The target was the nucleoid-associated protein HMPREF9709_00055, from bacteria, and the binder was an antibody Fv. The site combined a glycine-containing turn between two strands with an acidic stretch of helix and loop that also exposed several hydrophobic side chains.

Target sequence: MARRGGFGGGNNMGQMMKQVQQMQKRMEDAQKEIEESTVTATSGGGMVEVEANGKKQIISIKIDPEAVDPEDVEILQDMVLTAVNDAISQVEKLSEEKLGKITGGMNLPGIF

Starting Fv: VH: EVTLKESGPALVKPTQTLTLTCTFSGFSIPPDVLSIGWIRQPPGKALEWLANIRYNDEKFYNPSLKNRLTISKDTSKNQVVLTMTNMDPVDTATYYCARVLMGIFIVWGQGTMVTVSS VL: DIQMTQSPSSLSASVGDRVTITCLASEDISRDLAWYQQKPGKAPKLLIYAARKLKSGVPSRFSGSGSGTDYTLTISSLQPEDFATYYCQQAYRYPLTFGGGTKVEIK

Here is the predicted structure of the unmutated complex.
Amino acid sequence: MARRGGFGGGNNMGQMMKQVQQMQKRMEDAQKEIEESTVTATSGGGMVEVEANGKKQIISIKIDPEAVDPEDVEILQDMVLTAVNDAISQVEKLSEEKLGKITGGMNLPGIF
Amino acid sequence: EVTLKESGPALVKPTQTLTLTCTFSGFSIPPDVLSIGWIRQPPGKALEWLANIRYNDEKFYNPSLKNRLTISKDTSKNQVVLTMTNMDPVDTATYYCARVLMGIFIVWGQGTMVTVSS
Amino acid sequence: DIQMTQSPSSLSASVGDRVTITCLASEDISRDLAWYQQKPGKAPKLLIYAARKLKSGVPSRFSGSGSGTDYTLTISSLQPEDFATYYCQQAYRYPLTFGGGTKVEIK
């Protein structure tokens, strides 16, 4: 408290706020980078391939003709579900990695 | 609902070529879109994959046996044929054909026992 | 080549027991894994595909789980008709490979 009037805190608080603003900018930039990224997941030995972007939108689904059987539609449905869910999981992991690097580099816990 | 049946010799002498035929019937889909594989099982032992032939005639072989195996398909006869050269007593096994879907064996034949001995 | 290691190689159990069988792949197979049941003198029968999806007509006491390299087949309450040998098989990449099998016997 002896330094309150000289709250070098003016400079220390200014530096802290600058670091917070820089982290916010890096988070925004990382989010844009994530949204522009794409991932690919497969199932059924590659007979089903799903591509997704960082907005968790499914961009494409490719199905080999071998996977199409009217008497076993459930198998194809399950393979598509598996590949879609894997693609979404990859996007979530990518997001955790990129955003985690930003928060792990800041030494100001409790602000986030 | 596809059914499959293996046929071929029950007894083969060492060094001879084994020819097995898989005949399939009971289709709800055209037979020329079926993918078929062969699997063997020595008595009391695990399953071993041999070869697959895809609907588009693409062929895959177990690399440990690839110089000995040939798989072919005759859709006009609803048949897939496997040949295995230079048979040895260690090749004694039950041989199965199976319908393949995405690398999975979804329907199996009853199997045929092949004994290799003098 | 992807090696499939299945354990245990055999087990003894009583009707009503919970049975767990494991299958370890030498590399990530992305849940491209099937389980088969084989009764003595019979052809194998598909139980589970895509690691955890039950084939139509398979009793709900069978379940599959796992991802990456580690996979499990569970029978929640063993029935007399479940005494058989079980095989895992990876469908991720050629050559297709099976586990060594797990024989489930009556205690």

All structures and effects on binding described here came from computational prediction, and none was measured at the bench. Binder residues carry H: or L: for the heavy or light chain, and target residues have no prefix. Numbering is sequential along each chain and follows no antibody scheme.

In the starting model, H:M102 lay among G44, M47, A67, I75 and M79. Around it, H:R54 formed salt bridges with D64 and E66, H:R99 with D69, L:K55 with D72 and L:K53 with D78. Each step applied one or two swaps to the incumbent, the best design so far, and was compared with it.

## Step 1: H:S35->A

H:S35, in CDR-H1, rested against E66, and the swap removed its hydroxyl. The variant scored level with the incumbent and was not kept. Alanine still touched E66, suggesting that a small side chain sufficed here. Elsewhere, a backbone hydrogen bond between H:E1 and E71 disappeared.

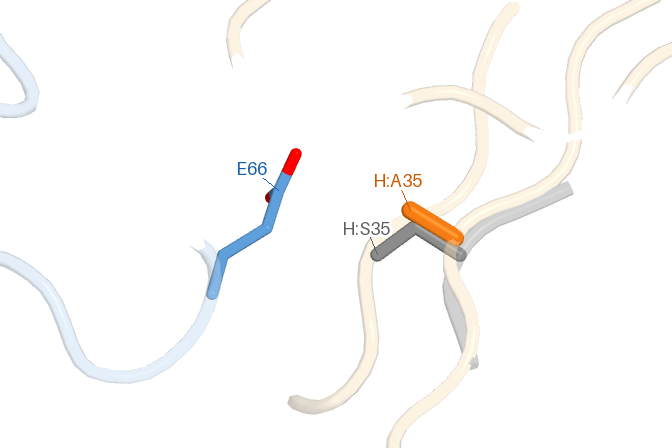
H:S35->A beside E66, with the old side chain in gray, the new one in orange and the target in blue. These views use one predicted model apiece and draw its polar contacts as dashes; only those that persist from model to model count as bonds in the text.

## Step 2: H:S35->E / L:Y49->E

Glutamate replaced both H:S35, next to E66, and the framework residue L:Y49, which lay against I75 and D78 and hydrogen-bonded to D78. The pair was predicted to destabilize the complex and was dropped. The Fv could not be placed reliably, so the new contacts were unknown. Repulsion from the acidic site and loss of the aromatic ring were both plausible causes, but neither swap could be singled out.

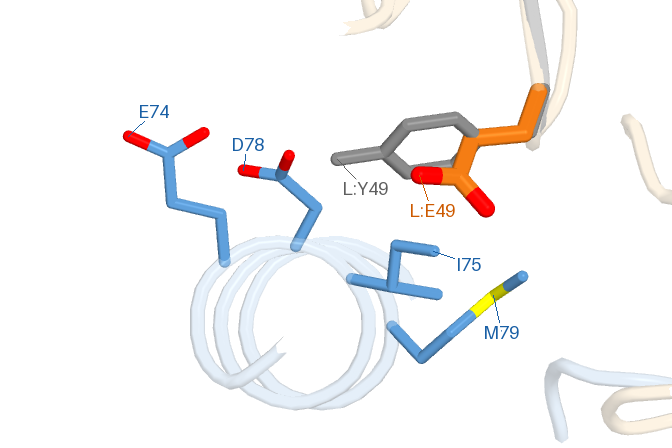
L:Y49->E laid onto the incumbent's pose, near E74, I75, D78 and M79.

## Step 3: H:Y55->H / L:Y49->N

Two tyrosines gave way to smaller polar residues. H:Y55, in CDR-H2, had hydrogen-bonded to D64 and touched P65 and E66, while L:Y49 had covered I75 and D78. This variant scored below the incumbent and yielded no dependable binding geometry. Steps 2 and 3 both removed L:Y49, which hinted that its ring mattered, although it was never changed alone.

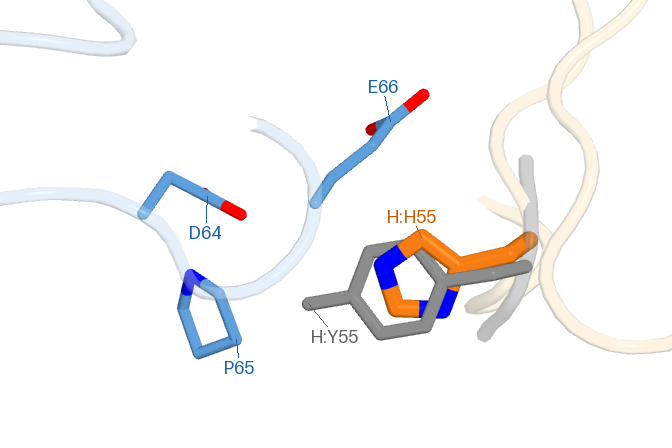
H:Y55->H with D64, P65 and E66.

## Step 4: L:D32->I

L:D32, in CDR-L1, sat against G44 and hydrogen-bonded to the backbone of G44 and G45. Isoleucine was predicted to diminish binding, and the incumbent stayed. The modelled pose was too uncertain to read. Glycines leave a turn's backbone accessible, and isoleucine's inability to hydrogen-bond to it may have left a loss that nothing offset.

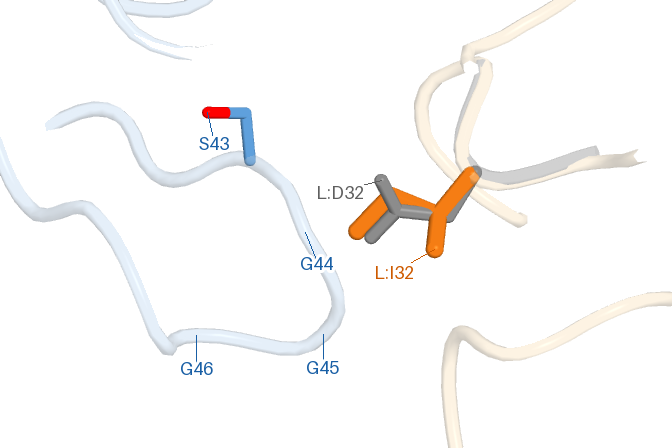
L:D32->I superimposed on the incumbent's pose, beside S43, G44, G45 and G46.

## Step 5: L:D32->S

The same aspartate at the G44–G45 turn became serine, which is small and polar. The result scored below the incumbent, again without a trustworthy pose. Polarity alone was apparently not enough, perhaps because serine lacked the reach to reproduce the carboxylate's bonds.

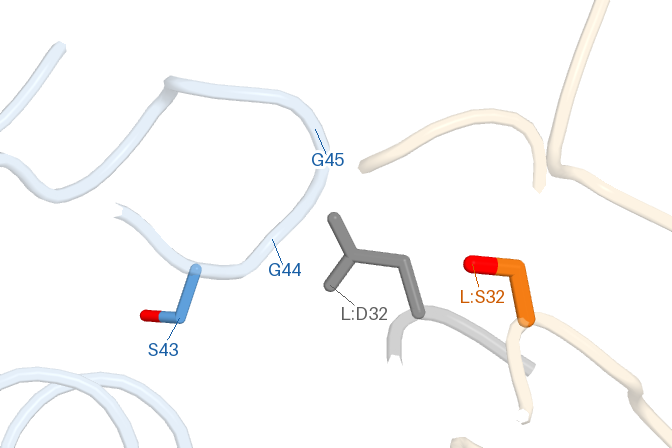
L:D32->S next to S43, G44 and G45.

## Step 6: L:R31->Y

L:R31, in CDR-L1, had no consistent contact with the target. Tyrosine there was predicted to boost binding, and the variant became the incumbent. The ring lay against T82 and D86, probably helping by extending the interface along the helix. Elsewhere, H:R99 gained a salt bridge with D72 and H:R54 packed against E66. The L:K53 salt bridge to D78 was lost, as were backbone hydrogen bonds from H:E1 to E71 and from H:M102 to E66.

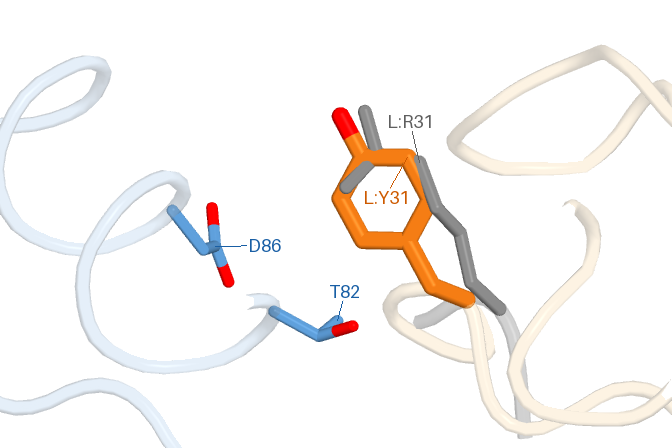
L:R31->Y with T82 and D86.

## Step 7: H:G103->L

This swap added a side chain at H:G103, a CDR-H3 position with no steady hold on the target. It scored above the incumbent and was carried forward. Leucine nestled against G45 and M47, and a backbone-to-backbone hydrogen bond appeared between L:A91 and G45. The leucine likely filled empty space beside the turn and helped seat it against the light chain.

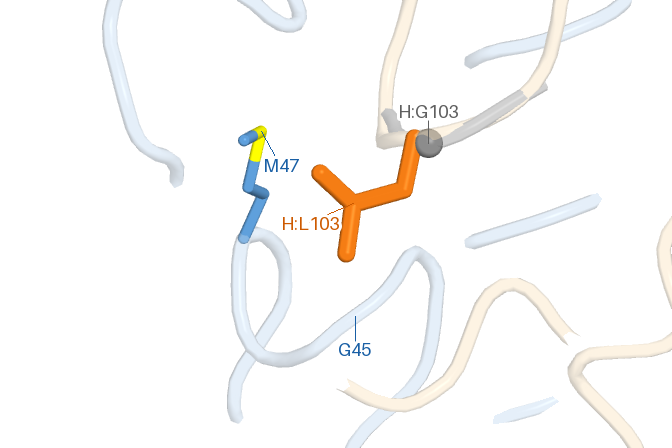
H:G103->L beside G45 and M47.

## Step 8: H:V100->H

H:V100, also in CDR-H3, only grazed E66. Histidine left predicted binding about the same and was not adopted. It too merely brushed E66, so this position seemed to offer little access to the target.

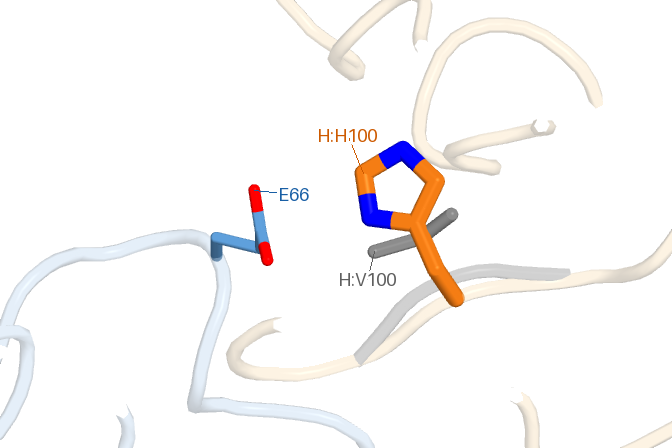
H:V100->H near E66.

## Step 9: L:D32->L / L:A91->I

Both residues faced the glycine turn. L:D32 touched S43 and G44 and bonded to the G44 and G45 backbone, while L:A91, in CDR-L3, shared a backbone hydrogen bond with G45. The double swap scored on a par with the incumbent, which was retained.

Those hydrogen bonds gave way to packing, with leucine against S43, M79 and T82 and isoleucine against M79. Among other shifts, H:M102 reached L76, while H:L103 lost M47 and L:Y31 lost T82. New hydrophobic contact may have offset the lost bonds. The contrast with steps 4 and 5 could have reflected leucine's shape, the partner swap or the changed incumbent.

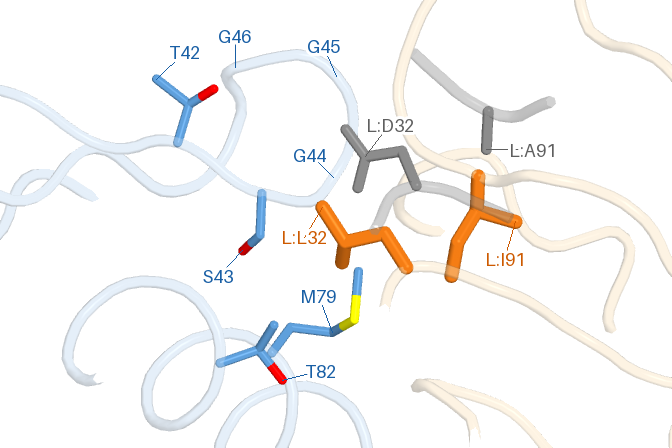
L:D32->L / L:A91->I with the T42–G46 segment, M79 and T82.

## Step 10: H:I104->L / L:K53->F

H:I104, in CDR-H3, scarcely reached M79, and L:K53, in CDR-L2, leaned on D78 without its original salt bridge. Together the swaps were predicted to stabilize the complex, and both entered the incumbent. Phenylalanine kept the D78 contact and added L81, while leucine only skimmed I75 and M79. Hydrophobic packing on L81 was a plausible explanation, but neither swap was tested alone.

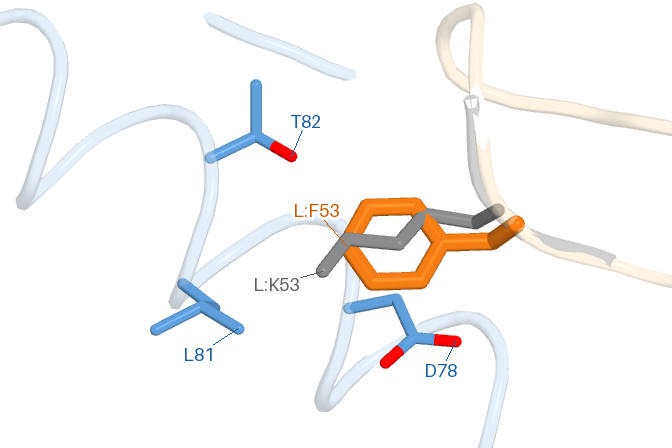
L:K53->F with D78, L81 and T82.

## Step 11: H:F27->E

H:F27, in CDR-H1, made marginal contact with E71. With glutamate in its place, the design scored about the same and was set aside. The new residue had no persistent target contact, and H:E1 now sat near the like-charged D72. The added acid was probably tolerated because it lay outside the interface.

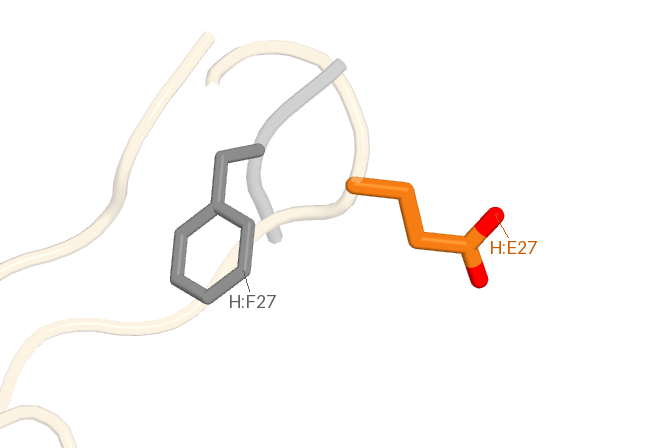
H:F27->E, with no target residue close enough to be drawn.

## Step 12: L:S30->R

L:S30, in CDR-L1, lightly touched T42. Arginine made no clear difference to predicted stability, so serine stayed. A salt bridge to D86 did form, but exposed ion pairs often barely repay the cost of shedding water and ordering a long side chain, which may have applied here.

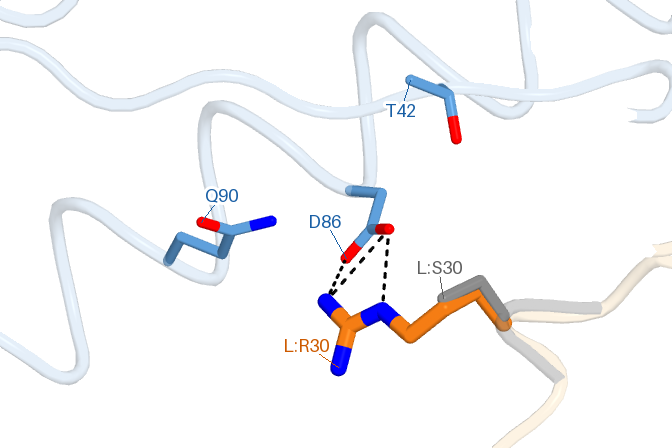
L:S30->R with T42, D86 and Q90.

## Step 13: H:Y55->F

In the incumbent, H:Y55 rested on E66 and no longer bonded to D64. Removing its hydroxyl left predicted binding essentially unchanged, and the swap was not kept. Phenylalanine preserved the E66 contact, so the ring appeared sufficient. Elsewhere, H:I29 picked up P70, and H:M102 lost a backbone hydrogen bond to E66 that had re-formed since step 6.

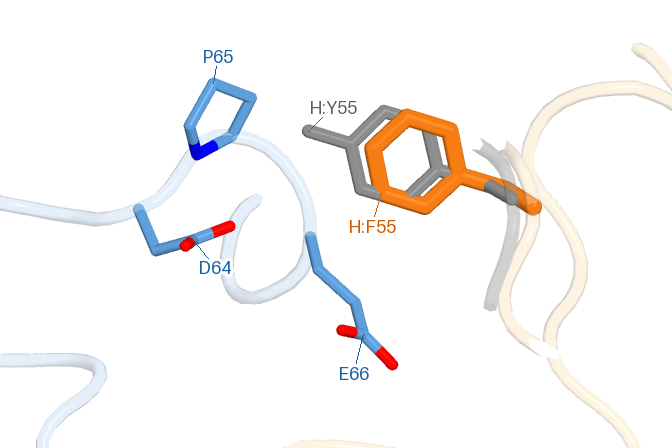
H:Y55->F beside D64, P65 and E66.

## Step 14: H:L101->Y

H:L101, in CDR-H3, lay against A67, D72 and I75. The tyrosine variant scored alongside the incumbent without displacing it. It kept those contacts and hydrogen-bonded to the A67 backbone, but H:M102 lost I75 and H:L103 lost M47. The larger ring's gain may have been cancelled by its neighbours' losses.

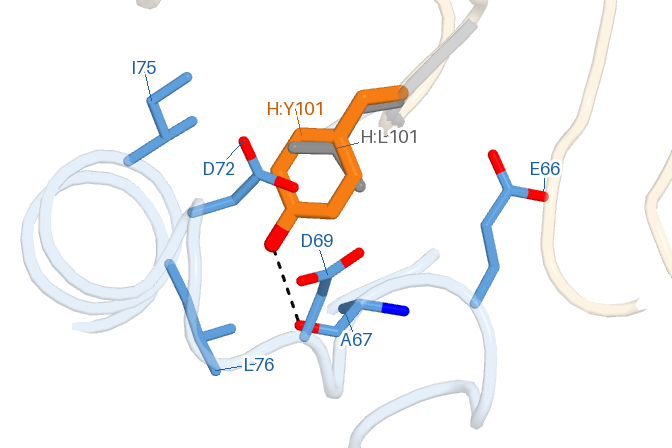
H:L101->Y among A67, D69, D72 and I75.

## Step 15: H:L101->K / L:F53->Y

Lysine replaced the leucine touching A67, D72 and I75, and tyrosine replaced the phenylalanine on D78 and L81. The complex was predicted to be about as stable as before, and the incumbent stood. Lysine formed salt bridges with D69 and D72 and bonded to the D72 backbone, while H:R99 lost its own bridge to D72. Tyrosine touched D78 but not L81. The pair seemed to trade one set of interactions for another of similar worth.

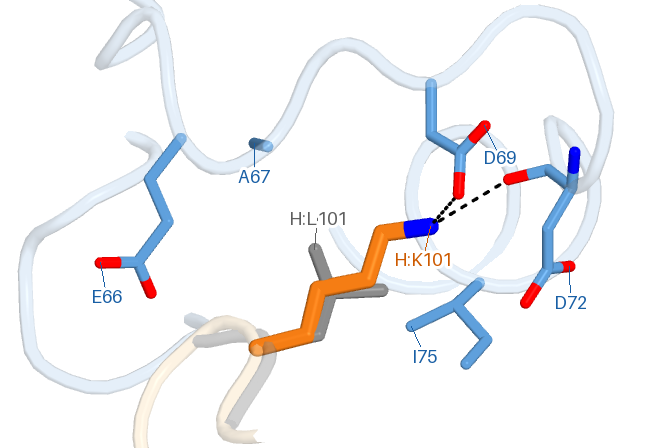
H:L101->K among E66, A67, D69, D72 and I75.

## The final design

The best design was the incumbent from step 10, carrying H:G103->L / H:I104->L / L:R31->Y / L:K53->F. It scored far above the start, and its interface was predicted with confidence.

Final Fv: VH: EVTLKESGPALVKPTQTLTLTCTFSGFSIPPDVLSIGWIRQPPGKALEWLANIRYNDEKFYNPSLKNRLTISKDTSKNQVVLTMTNMDPVDTATYYCARVLMLLFIVWGQGTMVTVSS VL: DIQMTQSPSSLSASVGDRVTITCLASEDISYDLAWYQQKPGKAPKLLIYAARFLKSGVPSRFSGSGSGTDYTLTISSLQPEDFATYYCQQAYRYPLTFGGGTKVEIK

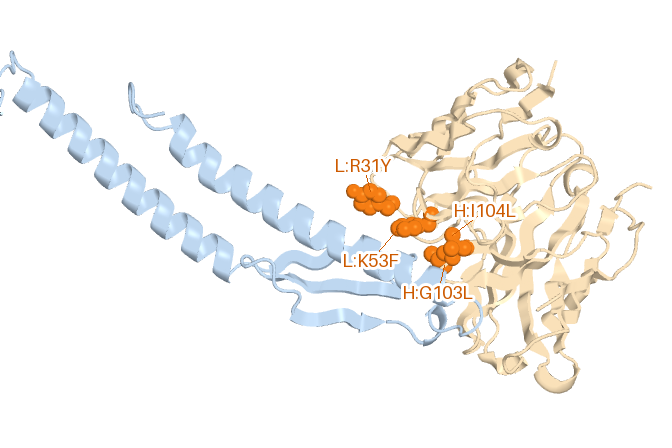
The whole final complex, with the target in pale blue, the binder in pale orange and the side chains that differ from the start as orange spheres.

## What the target wanted

The predictions favored a hydrophobic CDR-H3 centre flanked by positive charge. H:L101, H:M102 and H:L103 covered the glycine turn, M47, A67, I75 and M79, while H:R54 and H:R99 paired with D64, E66, D69 and D72. H:M102 and these arginines were never varied, so their importance was inferred from contacts alone.

The clearest predicted gains came from giving idle positions something to pack with: leucine at H:103 and tyrosine at L:31. Aromatic residues suited the helix from I75 to D86, where L:Y31 joined L:Y49 and L:F53, the last favored together with H:L104. At the turn, the predictions favored aspartate at L:32 for its backbone hydrogen bonds, though leucine paired with L:I91 matched it.

The changes to avoid were lone isoleucine or serine swaps at L:32, and the pairs that replaced L:Y49 with a polar residue while putting glutamate at H:35 or histidine at H:55. Alanine at H:35, phenylalanine at H:55 and tyrosine at H:101 were tolerated. Extra salt bridges brought no predicted benefit when they sat at the rim or came at the expense of existing contacts.